The target is a bacterial protein annotated as "Transposase InsO and inactivated derivatives".

Target sequence: MNQYGLLAEIRRSKKYKRMGEHLHKYSNLLNRDFHAEAINQKWVTDISYIHTGQGIIYLSIIRDLFDGSIVAHKMSTTQTVNLVLNTIKEAKQKERVTPELQLHSDQGFQYTSTGYFNLTKEYGITPSMSRRGNCYDNAMAENFFGILKAECIHRHRIKTFDEARQIIDEYIYFYNFERIQLKTRLTPYEKRCQPA

Starting nanobody, numbered sequentially along the chain: QVQLVESGGGLVQAGGSLTLSCVASGRTLLSAVIGWFRQAPGKEREFVAAIYWLGGDTNYADSVKGRFTISRDDAKNTVYLQMNSLKPEETAVYYCAAVFFGPLSSSPEDYDYWGQGTQVTVSS

Every structure and binding effect described here is a computed prediction, not a measurement.

## Round 1: Phe101Leu

The starting nanobody is the first reference, the design against which a replacement is judged. Phe101Leu alters a CDR3 residue that lies against the target's Cys152, Ile167, Glu170, Tyr171 and Phe174 and makes a backbone hydrogen bond to its Arg155.

The variant underperforms in silico and is dropped. Leucine keeps target Glu170, Tyr171 and Phe174 but loses Cys152, Ile167 and the hydrogen bond. It is probably too small to span the pocket that the ring fills.

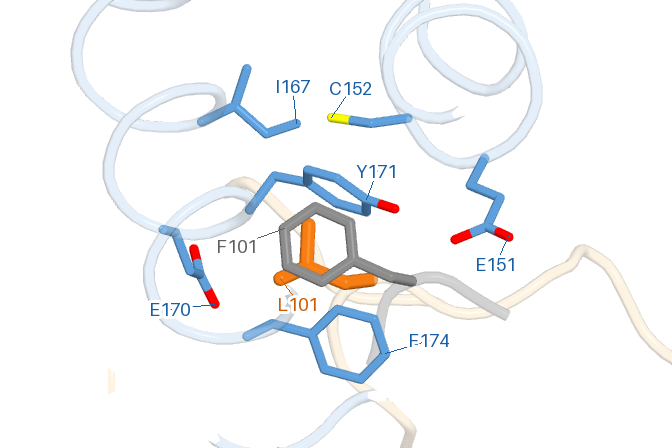
Phe101Leu, with the old side chain gray, the new one orange and target residues, including Cys152, Ile167 and Phe174, blue. The close-ups each come from a single predicted structure, whose polar contacts are dashed; the text goes by what most predictions agree on, which may be fewer bonds.

## Round 2: Tyr52Glu/Leu54Asp/Phe101Arg

These replacements put charges at Phe101 and at two CDR2 positions. Tyr52 rests against target Arg155 and His156, and Leu54 against target His156 and Glu163.

In silico, the combination underperforms by a wide margin and yields no reliable binding arrangement. Burying arginine in a largely nonpolar pocket and placing aspartate near target Glu163 could both be costly, but their effects cannot be separated.

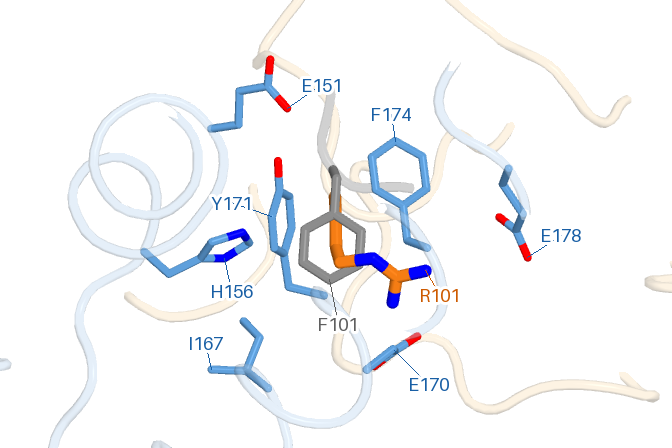
Phe101Arg, overlaid on the reference pose, with target Ile167, Glu170, Tyr171 and Phe174.

## Round 3: Ser31Asn

Ser31, in CDR1, hydrogen-bonds to target Glu170. Ser31Asn keeps the position polar while enlarging it.

This design falls far short of the reference in silico. Its placement is too uncertain to assign contacts, though the amide may need more room than the target's helix leaves.

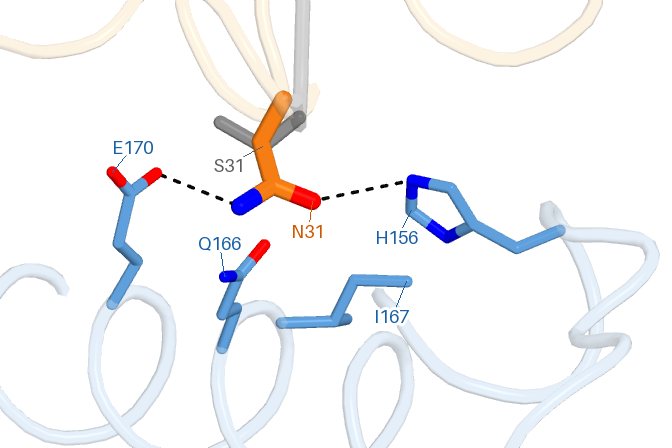
Ser31Asn beside target His156, Gln166, Ile167 and Glu170.

## Round 4: Leu54Ile/Gly55Asp/Pro103Glu

Leu54 changes together with Gly55, whose backbone hydrogen-bonds to target Arg157, and Pro103, which leans on target Arg155 from CDR3.

The trio heavily underperforms in silico, leaving no dependable model of the complex. Glycine and proline both shape loops, so altered backbone geometry is plausible, but no single replacement can be blamed.

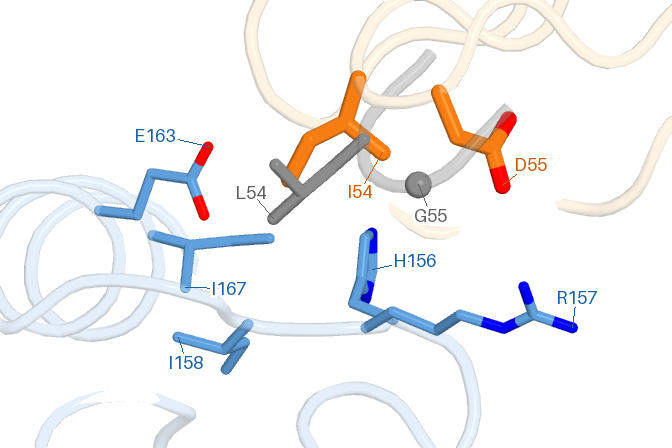
Leu54Ile and Gly55Asp near target His156, Arg157 and Glu163.

## Round 5: Ser31His

Ser31His puts an imidazole ring in place of the hydroxyl that bonds to target Glu170.

The reference outperforms it by far in silico, and the variant's position on the target is unresolved. Histidine can form hydrogen bonds, as asparagine can, which suggests that size is the obstacle.

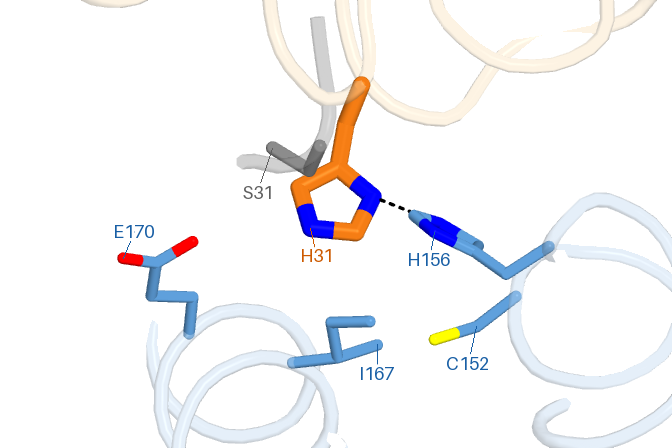
Ser31His with target Cys152, His156, Ile167 and Glu170.

## Round 6: Arg27Asn

Arg27, in CDR1, forms salt bridges with target Glu170 and Glu178. Arg27Asn makes it shorter and neutral.

The result is a severe underperformance in silico, with no trustworthy contacts to inspect. Asparagine presumably lacks both the charge and the reach to engage this acidic stretch of helix.

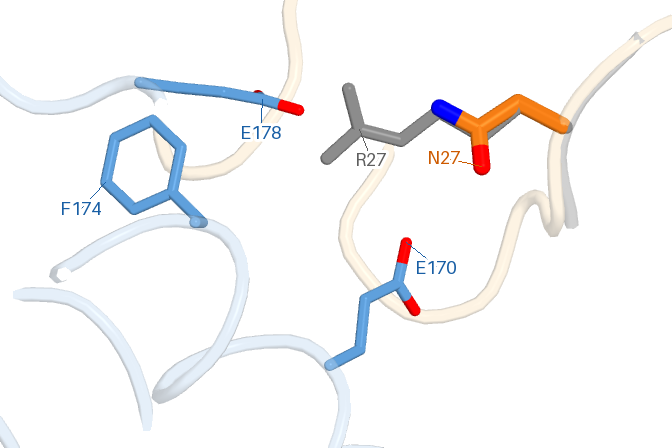
Arg27Asn, superimposed on the reference pose, with target Glu170, Phe174 and Glu178.

## Round 7: Ser31Arg

Ser31Arg exchanges the small hydrogen-bonding partner of target Glu170 for a long, positively charged one.

The variant greatly underperforms in silico, so the starting design remains the reference. No clear binding mode emerges. An amide, a ring and a cation have now fared alike here, pointing to a lack of space that complementary charge cannot offset.

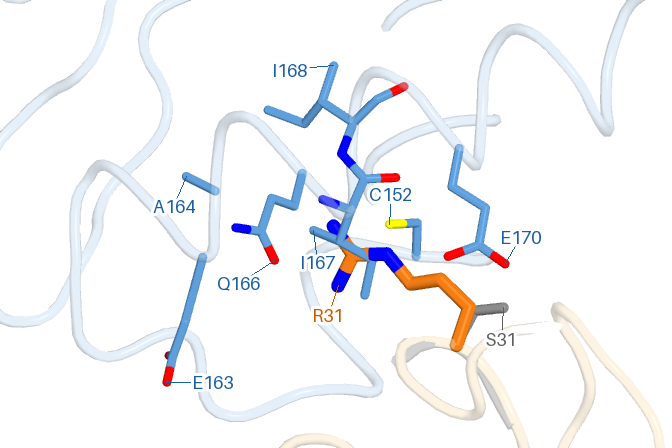
Ser31Arg, placed in the reference pose, among target Glu163, Gln166, Ile167 and Glu170.

## Round 8: Leu30Ile

Leu30, in CDR1, sits against target Gln166 and Ile167. Leu30Ile moves the side chain's branch closer to the backbone.

This replacement outperforms the reference in silico and is carried forward. Ile30 keeps both contacts and adds target Glu170, while the binder's Pro103 eases away from target Arg155. Since size and hydrophobicity hardly change, a better fit to the helix is the likely reason.

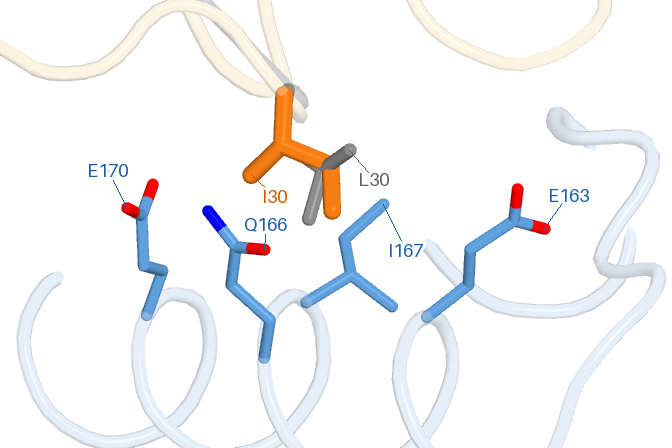
Leu30Ile against target Gln166, Ile167 and Glu170.

## Round 9: Arg27Gly/Leu54Val/Pro103Ala

All three side chains shrink. In the new reference, Arg27 pairs with target Glu178, Leu54 meets target His156 and Glu163, and Pro103 only grazes target Arg155.

The set underperforms sharply in silico and is discarded. It cannot be placed on the target with confidence. Losing the salt bridge would fit round 6, although the other replacements may contribute.

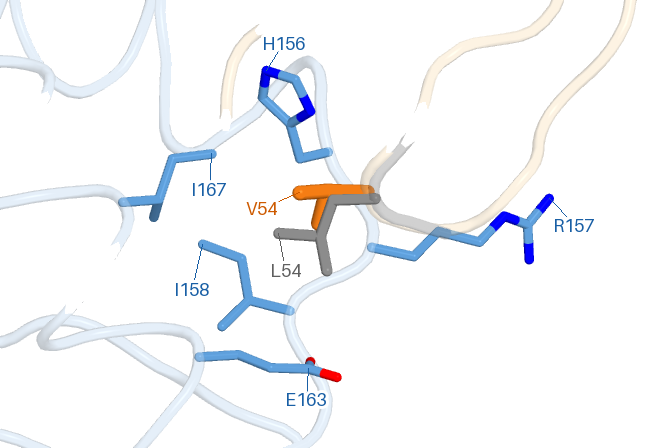
Leu54Val, overlaid on the reference pose, with target His156, Glu163 and Ile167.

## Round 10: Tyr52Arg

Tyr52Arg puts a positive charge where the CDR2 ring lies along Arg155 and His156 of the target.

In silico it outperforms the reference, which it now replaces. Arg52 preserves both contacts and adds a hydrogen bond to the backbone of target Arg155. That bond may outweigh the repulsion between the neighbouring arginines.

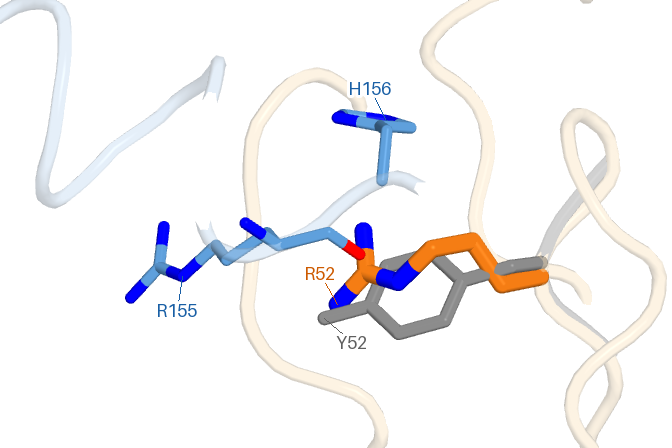
Tyr52Arg next to target Arg155 and His156.

## Round 11: Ser31Gly/Phe100Tyr/Asp112Asn

Ser31 now rests against target Ile167. In CDR3, Phe100 brushes target Phe174, and Asp112 makes no consistent contact.

Together the replacements outperform in silico and become the reference. Gly31 lightly meets target His156, Ile167 and Glu170, Tyr100 skims target Glu170 and Phe174, and Asn112 remains unengaged. Nearby, Arg27 regains its salt bridge to target Glu170 and settles against target Tyr173, while Thr28 trades its hydrogen bond with that glutamate for packing. Glycine may let CDR1 seat more comfortably, but this round does not isolate it.

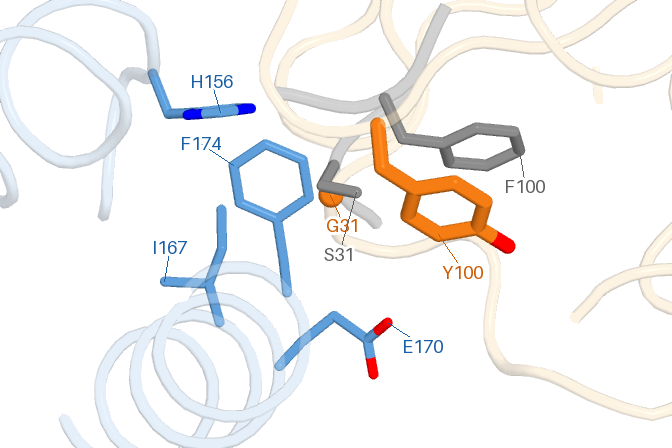
Ser31Gly and Phe100Tyr with target His156, Ile167, Glu170 and Phe174.

## Round 12: Tyr100Phe

Tyr100Phe removes the hydroxyl from a ring in glancing contact with target Glu170 and Phe174.

The variant roughly matches the reference in silico, and Tyr100 stays. Phe100 still brushes target Phe174. Elsewhere, Leu54 loses a contact with target Ile167 and Tyr113 a hydrogen bond to target Glu178, at no evident cost. The previous gain therefore probably comes from Ser31Gly, Asp112Asn or both.

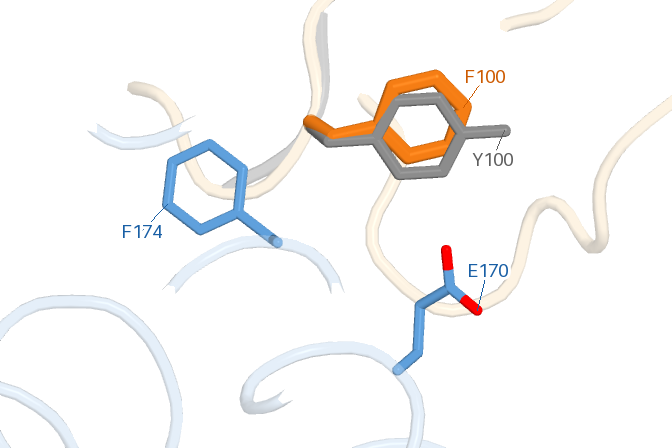
Tyr100Phe near target Glu170 and Phe174.

## Round 13: Phe101Tyr

Phe101Tyr adds a hydroxyl to the ring now enclosed by target Cys152, His156, Ile167, Glu170, Tyr171 and Phe174.

Tyrosine underperforms in silico and is not kept. It retains all those contacts and even adds hydrogen bonds to target Glu170 and the backbone of target Tyr171, so the contacts alone do not explain the result. Stripping water from the hydroxyl may cost more than the new bonds repay.

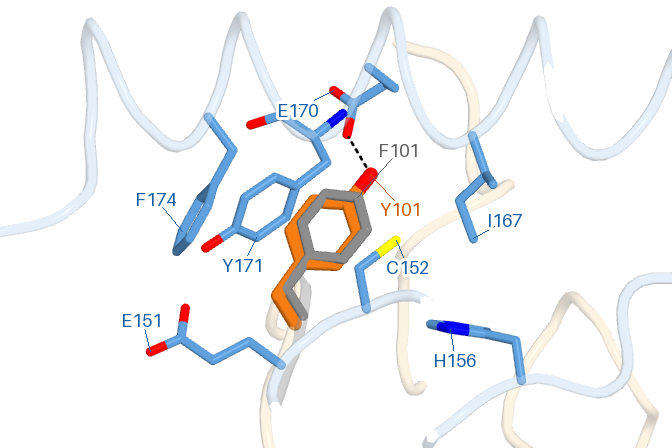
Phe101Tyr among target Cys152, Ile167, Glu170, Tyr171 and Phe174.

## Round 14: Arg52Leu/Leu54Phe/Asp57Trp

These replacements make CDR2 more hydrophobic. Arg52 bonds to the backbone of target Arg155, Leu54 contacts target His156, Glu163 and Ile167, and Asp57 forms a salt bridge with target Arg157.

The design underperforms by a large margin in silico. Phe54 keeps leucine's partners, but Leu52 holds only target His156, and Trp57 merely grazes target Arg155. The lost hydrogen bond and salt bridge are likely causes, though each replacement's share is unknown.

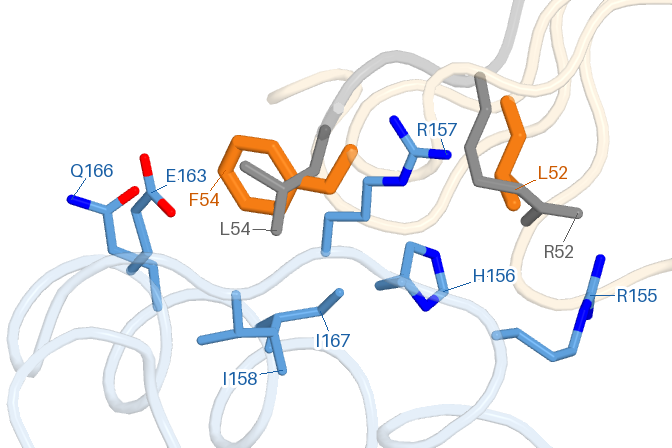
Arg52Leu and Leu54Phe with target Arg155, His156, Glu163 and Ile167.

## Round 15: Leu54Ile

Leu54Ile, this time alone, reshapes the side chain that touches target His156, Glu163 and Ile167.

The reference outperforms it in silico, so leucine stays. Ile54 keeps target His156 and Ile167 but loses Glu163, perhaps because earlier branching shortens its reach in that direction. The same swap is favored at position 30, which shows how much local shape matters.

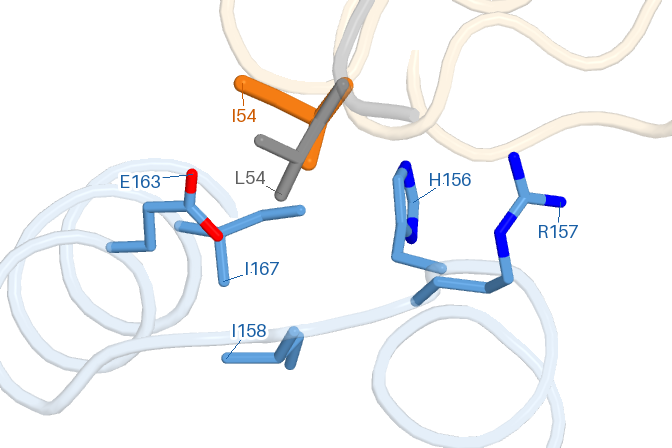
Leu54Ile beside target His156, Glu163 and Ile167.

## The final design and what the predictions favor

The best design is the one from round 11, carrying Leu30Ile/Ser31Gly/Tyr52Arg/Phe100Tyr/Asp112Asn. It far outperforms the starting nanobody in silico, and its interface is predicted with confidence.

Final sequence: QVQLVESGGGLVQAGGSLTLSCVASGRTLIGAVIGWFRQAPGKEREFVAAIRWLGGDTNYADSVKGRFTISRDDAKNTVYLQMNSLKPEETAVYYCAAVYFGPLSSSPEDYNYWGQGTQVTVSS

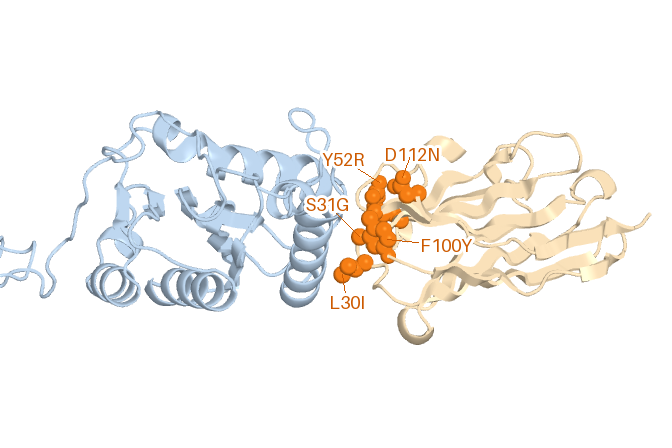
The final complex, with the target pale blue, the binder pale orange and side chains that differ from the start as orange spheres.

At the centre of the interface, the predictions favor phenylalanine at binder position 101, filling the pocket around target Cys152, Ile167, Tyr171 and Phe174. Both smaller leucine and more polar tyrosine weaken predicted binding.

Along the target's acidic helix, they favor a long cation, Arg27, paired with target Glu170 and Glu178, and isoleucine at binder position 30. Position 31 is best kept as small as glycine or serine, avoiding asparagine, histidine and arginine.

Around target Arg155 to Arg157, they favor a CDR2 of mixed character: Arg52 to bond with the target backbone, Leu54 for nonpolar fit and Asp57 to pair with target Arg157. Isoleucine at position 54 and a broadly hydrophobic CDR2 are both disfavored, while position 100, at the rim, accepts phenylalanine or tyrosine. Side chains that fit the available space are expected to serve this target better than those that simply offer more bulk or more hydrogen bonds.